# Antibody substitutions against a putative quinol monooxygenase

A histidine on a surface loop is the most distinctive residue of this site, with both antibody chains gathered around its ring. It belongs to a putative quinol monooxygenase from Bacteroidota, and the binder is an antibody Fv. All structures and binding effects described here come from computation, not experiment.

Target sequence: MNINLTAIIKSTEGNSDAMKALLLELLADSRKESACIQYDLHQDRENRNVFLFHEIWENQEGLDLHNSQPHIARFVSESVHIIDGPVIIHNTEKLA

Starting Fv: VH: QVQLVESGGGVVQPGRSLRLSCAASGFIFSDAAMHWVRQAPGKGLEWVAVIEPQFGFKSYIESVKGRFTISRDNSKNTLYLQMNSLRVEDTAVYYCALTRKYDGKFYFNWGQGTLVTVSS VL: DVVMTQSPLSLAVTLGQPASISCRSTQSLVTTFGNRMLNWFQQRPGQSPRRLIYKASERSSGVPDRFSGSESGTDFTLKISRVEAEDVGLYYCMQDHVFPHTFGQGTKVEIK

Predicted starting complex, target first:
């Protein structure tokens, strides 16, 4: 059963362009994973520090592997001083 | 006031298991990255493992992979280290530590440590 | 793994005099956004460590201004402008740029 996620990432003030660049790199590497069905990045129009990933994964095993990848480790290390709070993840049921 | 209190240390034989706990207070636990750092008697500091708030990411030093598991229970503000297949070289004081950002500043706080002795 | 090499491993200093500790990394600790992921810790005898410096040069809250950090490439320096009796202990650098995070071997500072 596919896993549908929305992940919300917030940058600190003045760091939205830096966060955008980092998230685009993460997106490119994540899309190469065989279990990745969708990995789309959006930026809030009004609060430019807010970014959303809309993700679909084939199964839990694929998502677990994703969360252990080197590109995730790199994002965690590179973002430590520009991220505003933890990544917020909604594991969702697709309704329509 | 940030507090980190480790417990669960003791003397065990090689091959046995121990579970360390770290009770945390004085900060938003779910926002923090939590670490275990150890120090063998008379030796330097060695980073052991982390559990990050981002994605639940975990990382370990090579010598403990497959034997140690870091975990957290955000509802109890508690960090854990499950240590299986213990070896003499795992003998150390184990520190719980946190890293977090609050009010534009970056923090690194340490607990008092709990002693683990692995000997026959 | 990134290796952090400290020098000297032992340092005896006269009260009121400056002290300097070096730390060298086997690779760059600079993020793509210019942050230098190097920390300095102090461990007084019988106590838990505390962080003195992060981002190579930023003093942690509550740390006296006699402590300062600097860097050049992969070489990092902790300076104590005027050593006081309470500065006795072990000092460690640590990189947090890549996993696993790694410490230097430590430098023992004592008063002669």
């Amino acid at each position: 059963m596919n896993i549908n996620l929305t992940a919300i990432i917030k940058s600190t003030e003045g760091n939205s362009d830096a966060m955008k660049a980092l998230l685009l790199e993460l997106l490119a590497d994540s899309r190469k994973e065989s279990a990745c069905i969708q990995y789309d990045l959006h930026q809030d129009r009004e609060n430019r520090n807010v970014f959303l990933f809309h993700e679909i994964w084939e199964n839990q095993e694929g998502l677990d592997l994703h969360n252990s990848q080197p590109h995730i480790a790199r994002f965690v290390s590179e973002s430590v001083h520009i991220i505003d709070g933890p990544v917020i993840i909604h594991n969702t049921e697709k309704l329509a | 006031q940030v507090q980190l209190v480790e417990s669960g240390g003791g003397v065990v034989q090689p091959g046995r298991s121990l579970r360390l706990s770290c009770a945390a207070s004085g900060f938003i636990f779910s926002d923090a990255a939590m670490h275990w750092v150890r120090q063998a008697p008379g030796k330097g500091l060695e980073w052991v493992a982390v559990i990050e708030p981002q994605f639940g990411f975990k990382s370990y030093i090579e010598s403990v992979k497959g034997r140690f598991t870091i975990s957290r229970d955000n509802s109890k503000n508690t960090l854990y280290l499950q240590m299986n297949s213990l070896r003499v070289e795992d003998t150390a004081v184990y520190y719980c530590a946190l890293t977090r950002k609050y009010d534009g500043k970056f923090y690194f706080n340490w607990g008092q440590g709990t002693l683990v002795t692995v000997s026959s | 793994d990134v290796v952090m090499t400290q020098s000297p491993l032992s340092l005896a200093v006269t009260l009121g005099q400056p002290a300097s500790i070096s730390c060298r990394s086997t690779q760059s600790l600079v993020t793509t956004f210019g942050n230098r992921m190097l920390n300095w810790f102090q461990q007084r005898p019988g106590q838990s460590p505390r962080r003195l410096i992060y981002k190579a040069s930023e003093r942690s809250s509550g740390v006296p201004d006699r402590f300062s950090g600097s860097e050049s490439g992969t070489d990092f320096t902790l300076k104590i402008s005027r050593v006081e009796a309470e500065d006795v202990g072990l000092y460690y650098c640590m990189q947090d740029h890549v996993f696993p995070h790694t410490f230097g071997q430590g430098t023992k500072v004592e008063i002669k």

Numbering is sequential along each chain. Antibody residues are marked heavy or light, and all others are the target's. That histidine, His81, follows a helix carrying Ile72, Val76 and Glu78, and its loop continues through Ile82 to Pro86 and Val87. Each candidate is compared with the working design, the best so far.

## Heavy Gln54→Trp and light Lys55→Arg

Heavy Gln54, in CDR-H2, rests against Ile83 and Val87, while light Lys55, in CDR-L2, touches His81. The candidate with Trp and Arg in their places scores far below the starting design, and the complex cannot be modelled reliably. Tryptophan may be too bulky here, but the two effects cannot be separated.

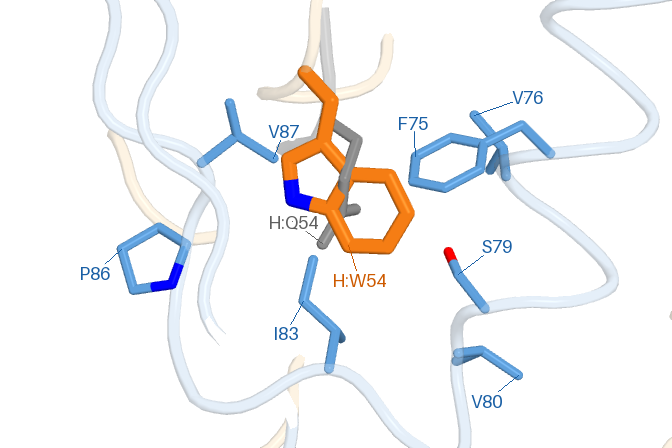
Heavy Gln54→Trp near Ile83 and Val87, with the old side chain gray, the new one orange and target residues blue. The close-ups each come from a single predicted structure, whose polar contacts are dashed; the description keeps to bonds found in a majority of the models.

## Light Thr32→Asn

Light Thr32, in CDR-L1, hydrogen-bonds to Glu78 through both backbone and side chain. Asparagine is expected to reduce affinity. With no dependable model the cause is unclear, though its short amide may fit this spot poorly.

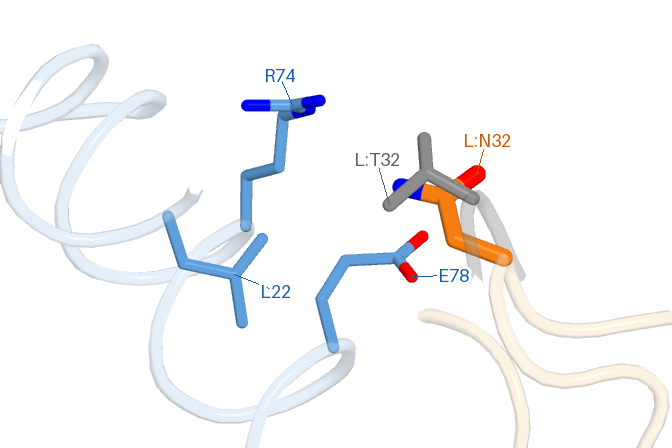
Light Thr32→Asn near Leu22, Arg74 and Glu78.

## Heavy Lys101→Arg

In CDR-H3, heavy Lys101 lies against Thr12. Arginine gives a predicted gain, and this candidate becomes the working design. The new side chain meets His81 and the residue forms a hydrogen bond there, while heavy Phe106 picks up Val80 and light Tyr54 reaches His81. The guanidinium keeps the charge and offers more hydrogen-bond donors, which probably helps it engage the loop.

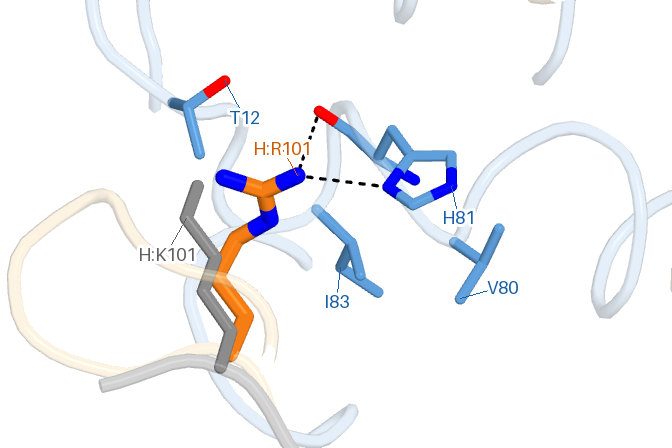
Heavy Lys101→Arg near Thr12, Val80 and His81.

## Heavy Asp31→Ile

Heavy Asp31, in CDR-H1, touches Pro86. The isoleucine candidate is expected to be a weaker binder. It still touches Pro86, so the contacts do not explain the loss; this position may simply prefer a polar side chain.

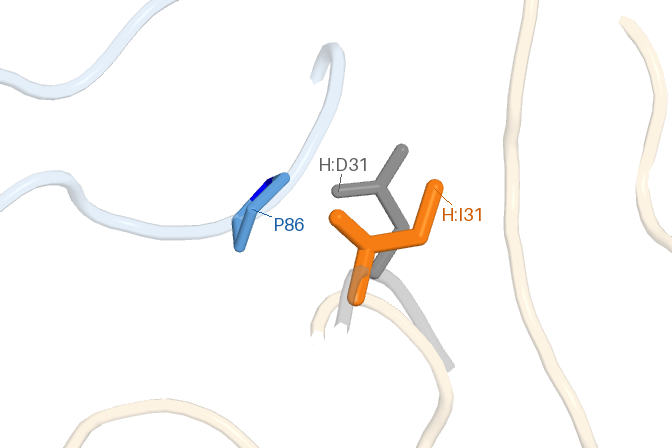
Heavy Asp31→Ile beside Pro86.

## Heavy Arg101→Asp

Heavy Arg101 leans on His81 and hydrogen-bonds to it. Switching to aspartate brings a large predicted loss, with no trustworthy placement of the antibody. Aspartate is shorter than lysine or arginine and oppositely charged, so reach, charge or both likely matter.

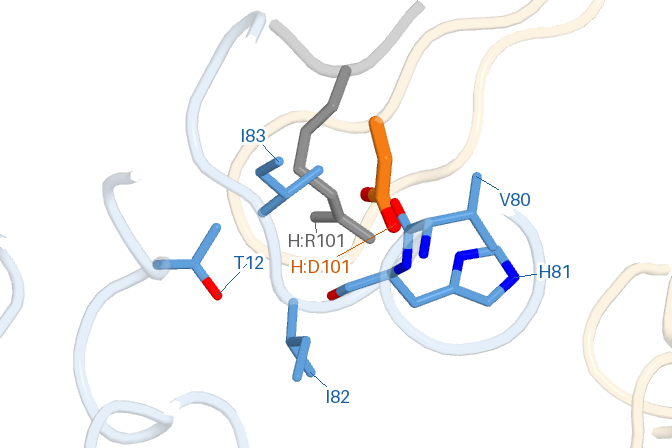
Heavy Arg101→Asp near Thr12, His81 and Ile82.

## Heavy Gln54→Asn and light Thr31→Asp

This candidate shortens heavy Gln54, the neighbor of Ile83 and Val87, and puts an acid at light Thr31, which touches Glu78. It is expected to be a much weaker binder, and its binding mode is uncertain. Lost reach and repulsion from Glu78 are both plausible, but neither substitution is tested alone.

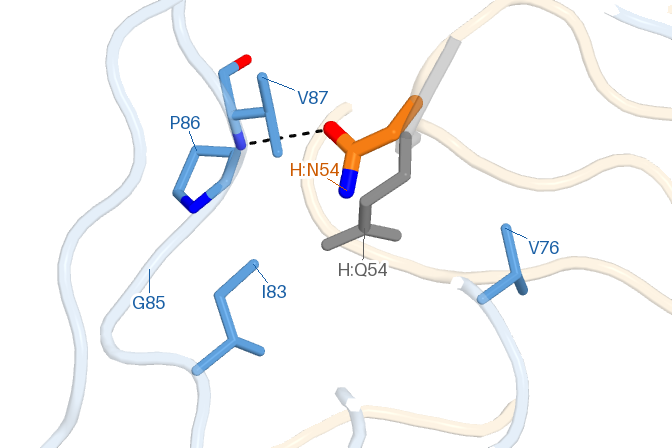
Heavy Gln54→Asn near Ile83, Gly85 and Val87.

## Heavy Phe55→Trp

Heavy Phe55 sits in a hydrophobic patch formed by Ile72, Phe75 and Val87. With tryptophan, predicted affinity is essentially unchanged, so phenylalanine stays. The larger ring keeps those neighbors and also touches Leu26, Asn67 and Ile89. The patch seems to accept either aromatic without rewarding extra bulk.

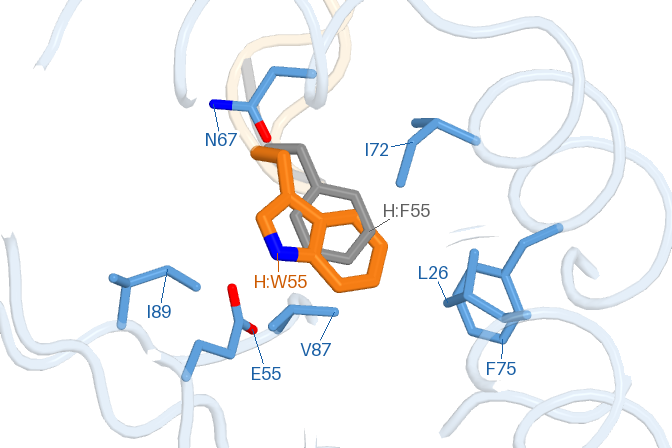
Heavy Phe55→Trp among Leu26, Asn67, Ile72, Phe75, Val87 and Ile89.

## Light Thr32→Lys

Here lysine replaces light Thr32, the hydrogen-bond partner of Glu78. The candidate scores level with the working design and is not kept. Lysine gives up those bonds, lies along Leu22 and forms a salt bridge with Glu25. Light Thr31 also loses Glu78, while heavy Arg101 gains a hydrogen bond to the Val80 backbone. The gains and losses appear to cancel.

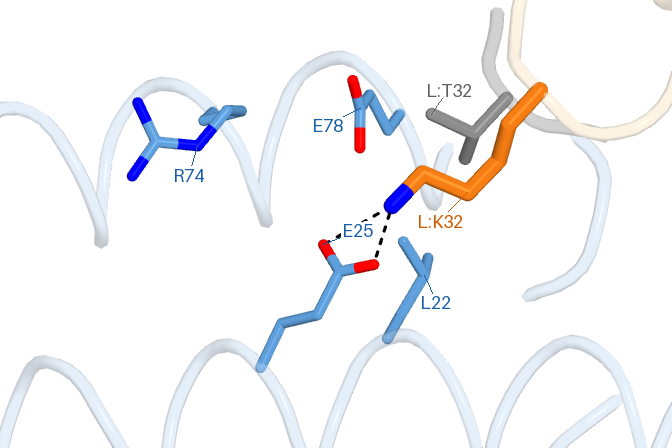
Light Thr32→Lys near Leu22, Glu25 and Glu78.

## Light Thr31→Gly

Glycine removes the side chain that light Thr31 rests against Glu78. The result is a predicted loss. Only a glancing contact with Glu78 remains, and light Met37 and light Tyr54 lose Val80 and His81 respectively. Threonine may help hold CDR-L1 in shape as well as supplying contact surface.

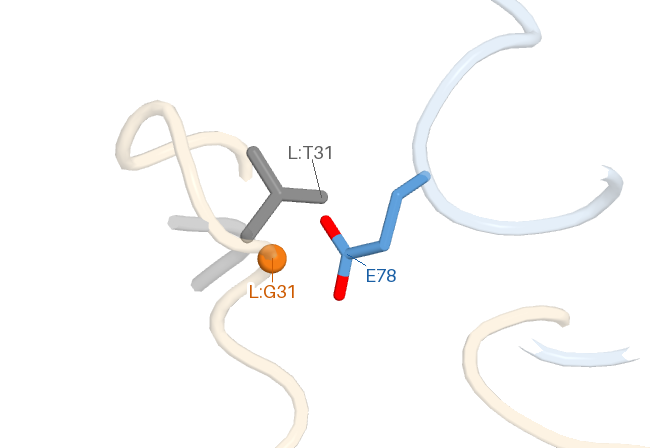
Light Thr31→Gly beside Glu78.

## Light Thr32→Ile

Isoleucine keeps the branching of light Thr32 but lacks the hydroxyl it offers Glu78. This is expected to reduce affinity sharply, and no reliable complex emerges. A purely nonpolar branch probably sits badly beside the carboxylate, with no polar group to compensate.

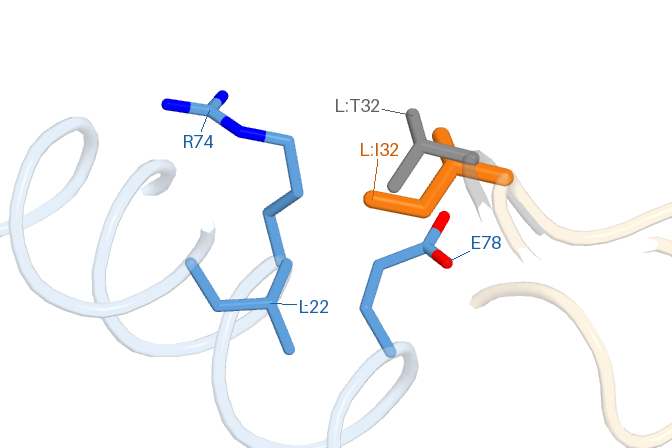
Light Thr32→Ile near Leu22, Arg74 and Glu78.

## Light Thr32→Glu

Glutamate at light Thr32 sets an acid where the threonine bonds to Glu78. Predicted affinity hardly moves, and threonine is retained. The backbone hydrogen bond survives and the residue lies against Glu78, despite the like charges of Glu25 and Glu78 nearby. Light Phe33 loses Ile82, and light Tyr54 loses His81. Since lysine also ties, charge seems secondary: long, flexible polar side chains may adapt where asparagine and isoleucine cannot.

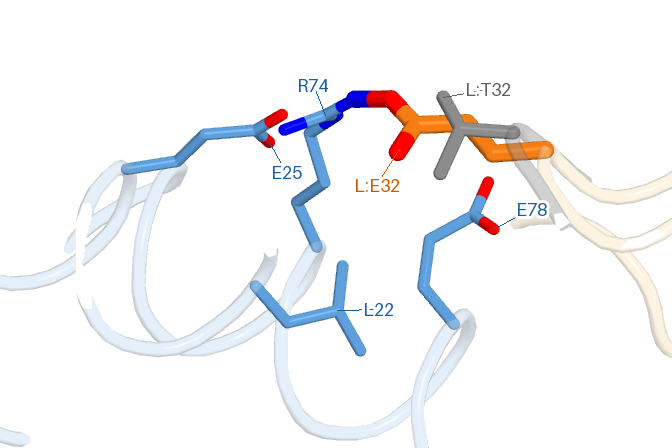
Light Thr32→Glu near Leu22, Glu25 and Glu78.

## Heavy Pro53→Asp

Heavy Pro53, in CDR-H2, sits against Pro86. With aspartate, the candidate scores below the working design. The contact persists, so the reason is not evident, but proline may stiffen the loop and make a better nonpolar partner for the target's ring.

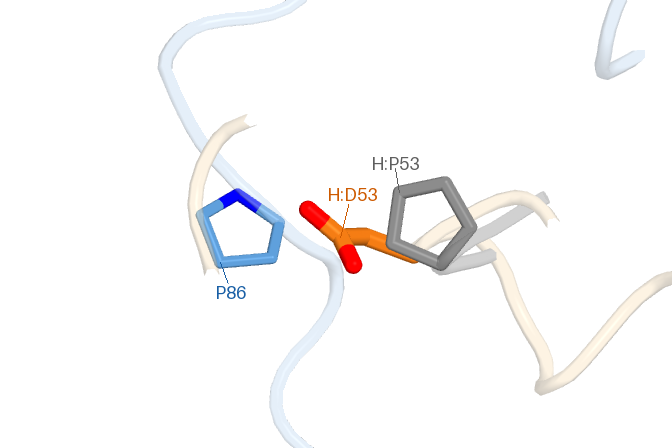
Heavy Pro53→Asp beside Pro86.

## Light His97→Asn and light Phe99→Asn

In CDR-L3, light His97 makes a backbone hydrogen bond with Ser77, and light Phe99 covers Val76. Replacing both with asparagine is expected to reduce affinity greatly, and leaves the antibody's position uncertain. Removing the rings probably costs packing along the helix, though neither substitution can be singled out.

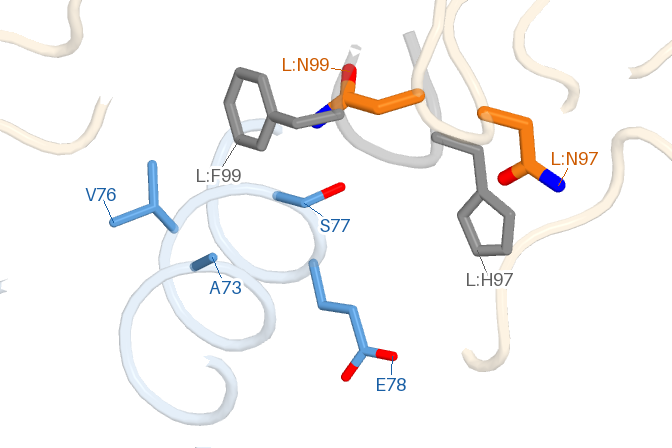
Light His97→Asn and light Phe99→Asn near Ala73, Val76 and Ser77.

## Light Asn35→Phe

Light Asn35, in CDR-L1, touches His81. The phenylalanine candidate is expected to be a much stronger binder and takes over as the working design. Its ring keeps His81 and extends to Ile82. A broad nonpolar face likely covers the imidazole and the adjoining hydrocarbon better than a small amide does.

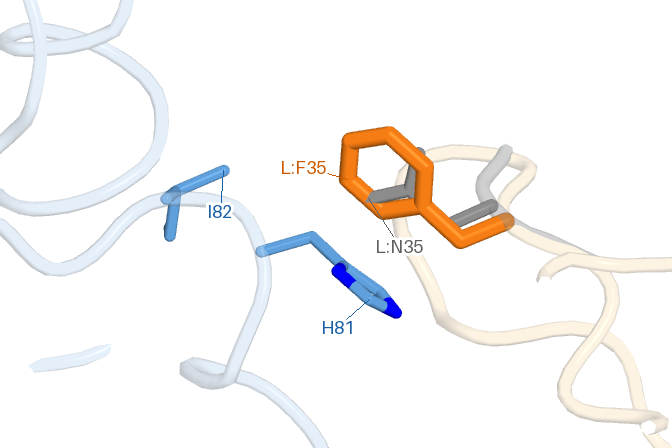
Light Asn35→Phe beside His81 and Ile82.

## Heavy Glu52→Tyr and light Phe33→Leu

Heavy Glu52 touches Val76, and light Phe33 lies against Ala18, Leu22 and Ile82. Together, tyrosine and leucine are expected to enhance affinity, and both are carried forward. Heavy Tyr52 stays on Val76, while light Leu33 keeps Ala18 and Ile82 but lets go of Leu22.

Elsewhere, heavy Gln54 gains a hydrogen bond to the Gly85 backbone, light Thr32 settles against Glu78, and heavy Arg101 shifts its packing from His81 to Thr12. Heavy Asp31 loses Pro86 and heavy Phe55 loses Ile89. A ring plausibly suits Val76 better than a carboxylate, but the credit belongs to the pair.

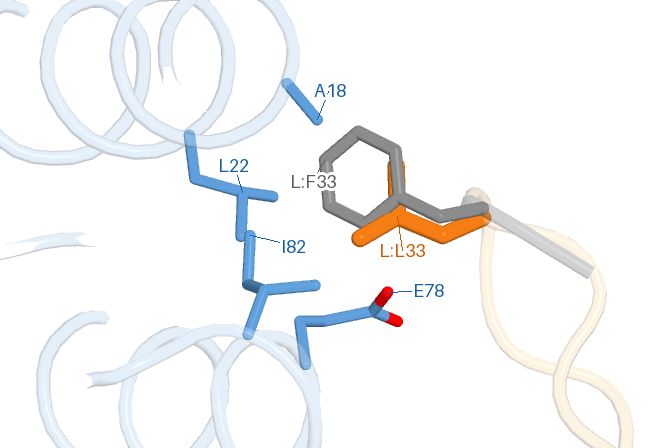
Light Phe33→Leu near Ala18, Leu22 and Ile82.

## The resulting design

The best design carries heavy Glu52→Tyr, heavy Lys101→Arg, light Phe33→Leu and light Asn35→Phe. It is expected to be a far stronger binder than the starting Fv, and its interface is modelled with confidence.

Final Fv: VH: QVQLVESGGGVVQPGRSLRLSCAASGFIFSDAAMHWVRQAPGKGLEWVAVIYPQFGFKSYIESVKGRFTISRDNSKNTLYLQMNSLRVEDTAVYYCALTRRYDGKFYFNWGQGTLVTVSS VL: DVVMTQSPLSLAVTLGQPASISCRSTQSLVTTLGFRMLNWFQQRPGQSPRRLIYKASERSSGVPDRFSGSESGTDFTLKISRVEAEDVGLYYCMQDHVFPHTFGQGTKVEIK

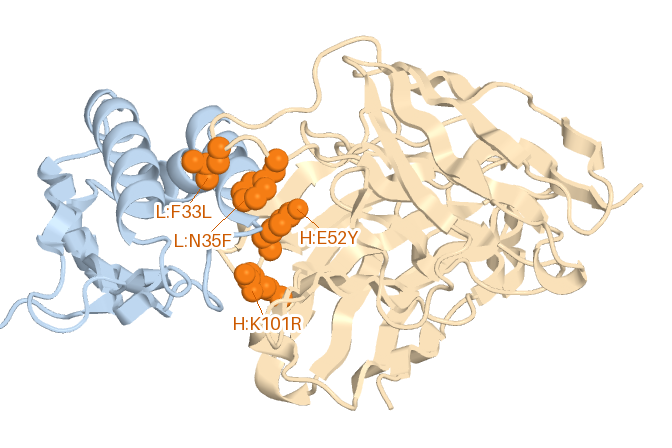
The whole final complex, with the target pale blue, the binder pale orange and side chains that differ from the start as orange spheres.

## What this target wants from a binder

The predictions favor close coverage of the His81 loop. An aromatic ring at light 35 spans His81 and Ile82, and arginine at heavy 101 reaches Thr12 and hydrogen-bonds to the His81 backbone. Heavy Phe106, light Met37 and light Lys55 complete the surround.

The patch around Ile72, Phe75 and Val87 takes an aromatic at heavy 55, where phenylalanine suffices. Heavy Tyr52, heavy Phe57 and light Phe99 lay rings along the helix at Ala73 and Val76, and light Leu33 covers Ala18 and Ile82. Heavy Tyr52 and light Leu33 are supported only as a pair.

Beside Glu78, the predictions favor keeping threonine at light 31 and 32, with lysine or glutamate tolerated at light 32. Near Pro86, they favor the original heavy Asp31 and Pro53.

The substitutions to avoid are aspartate at heavy 53 or 101, isoleucine at heavy 31, glycine at light 31, and asparagine or isoleucine at light 32. Heavy Gln54, light Lys55, light His97 and light Phe99 are also best left alone, although their predicted losses all come from paired substitutions.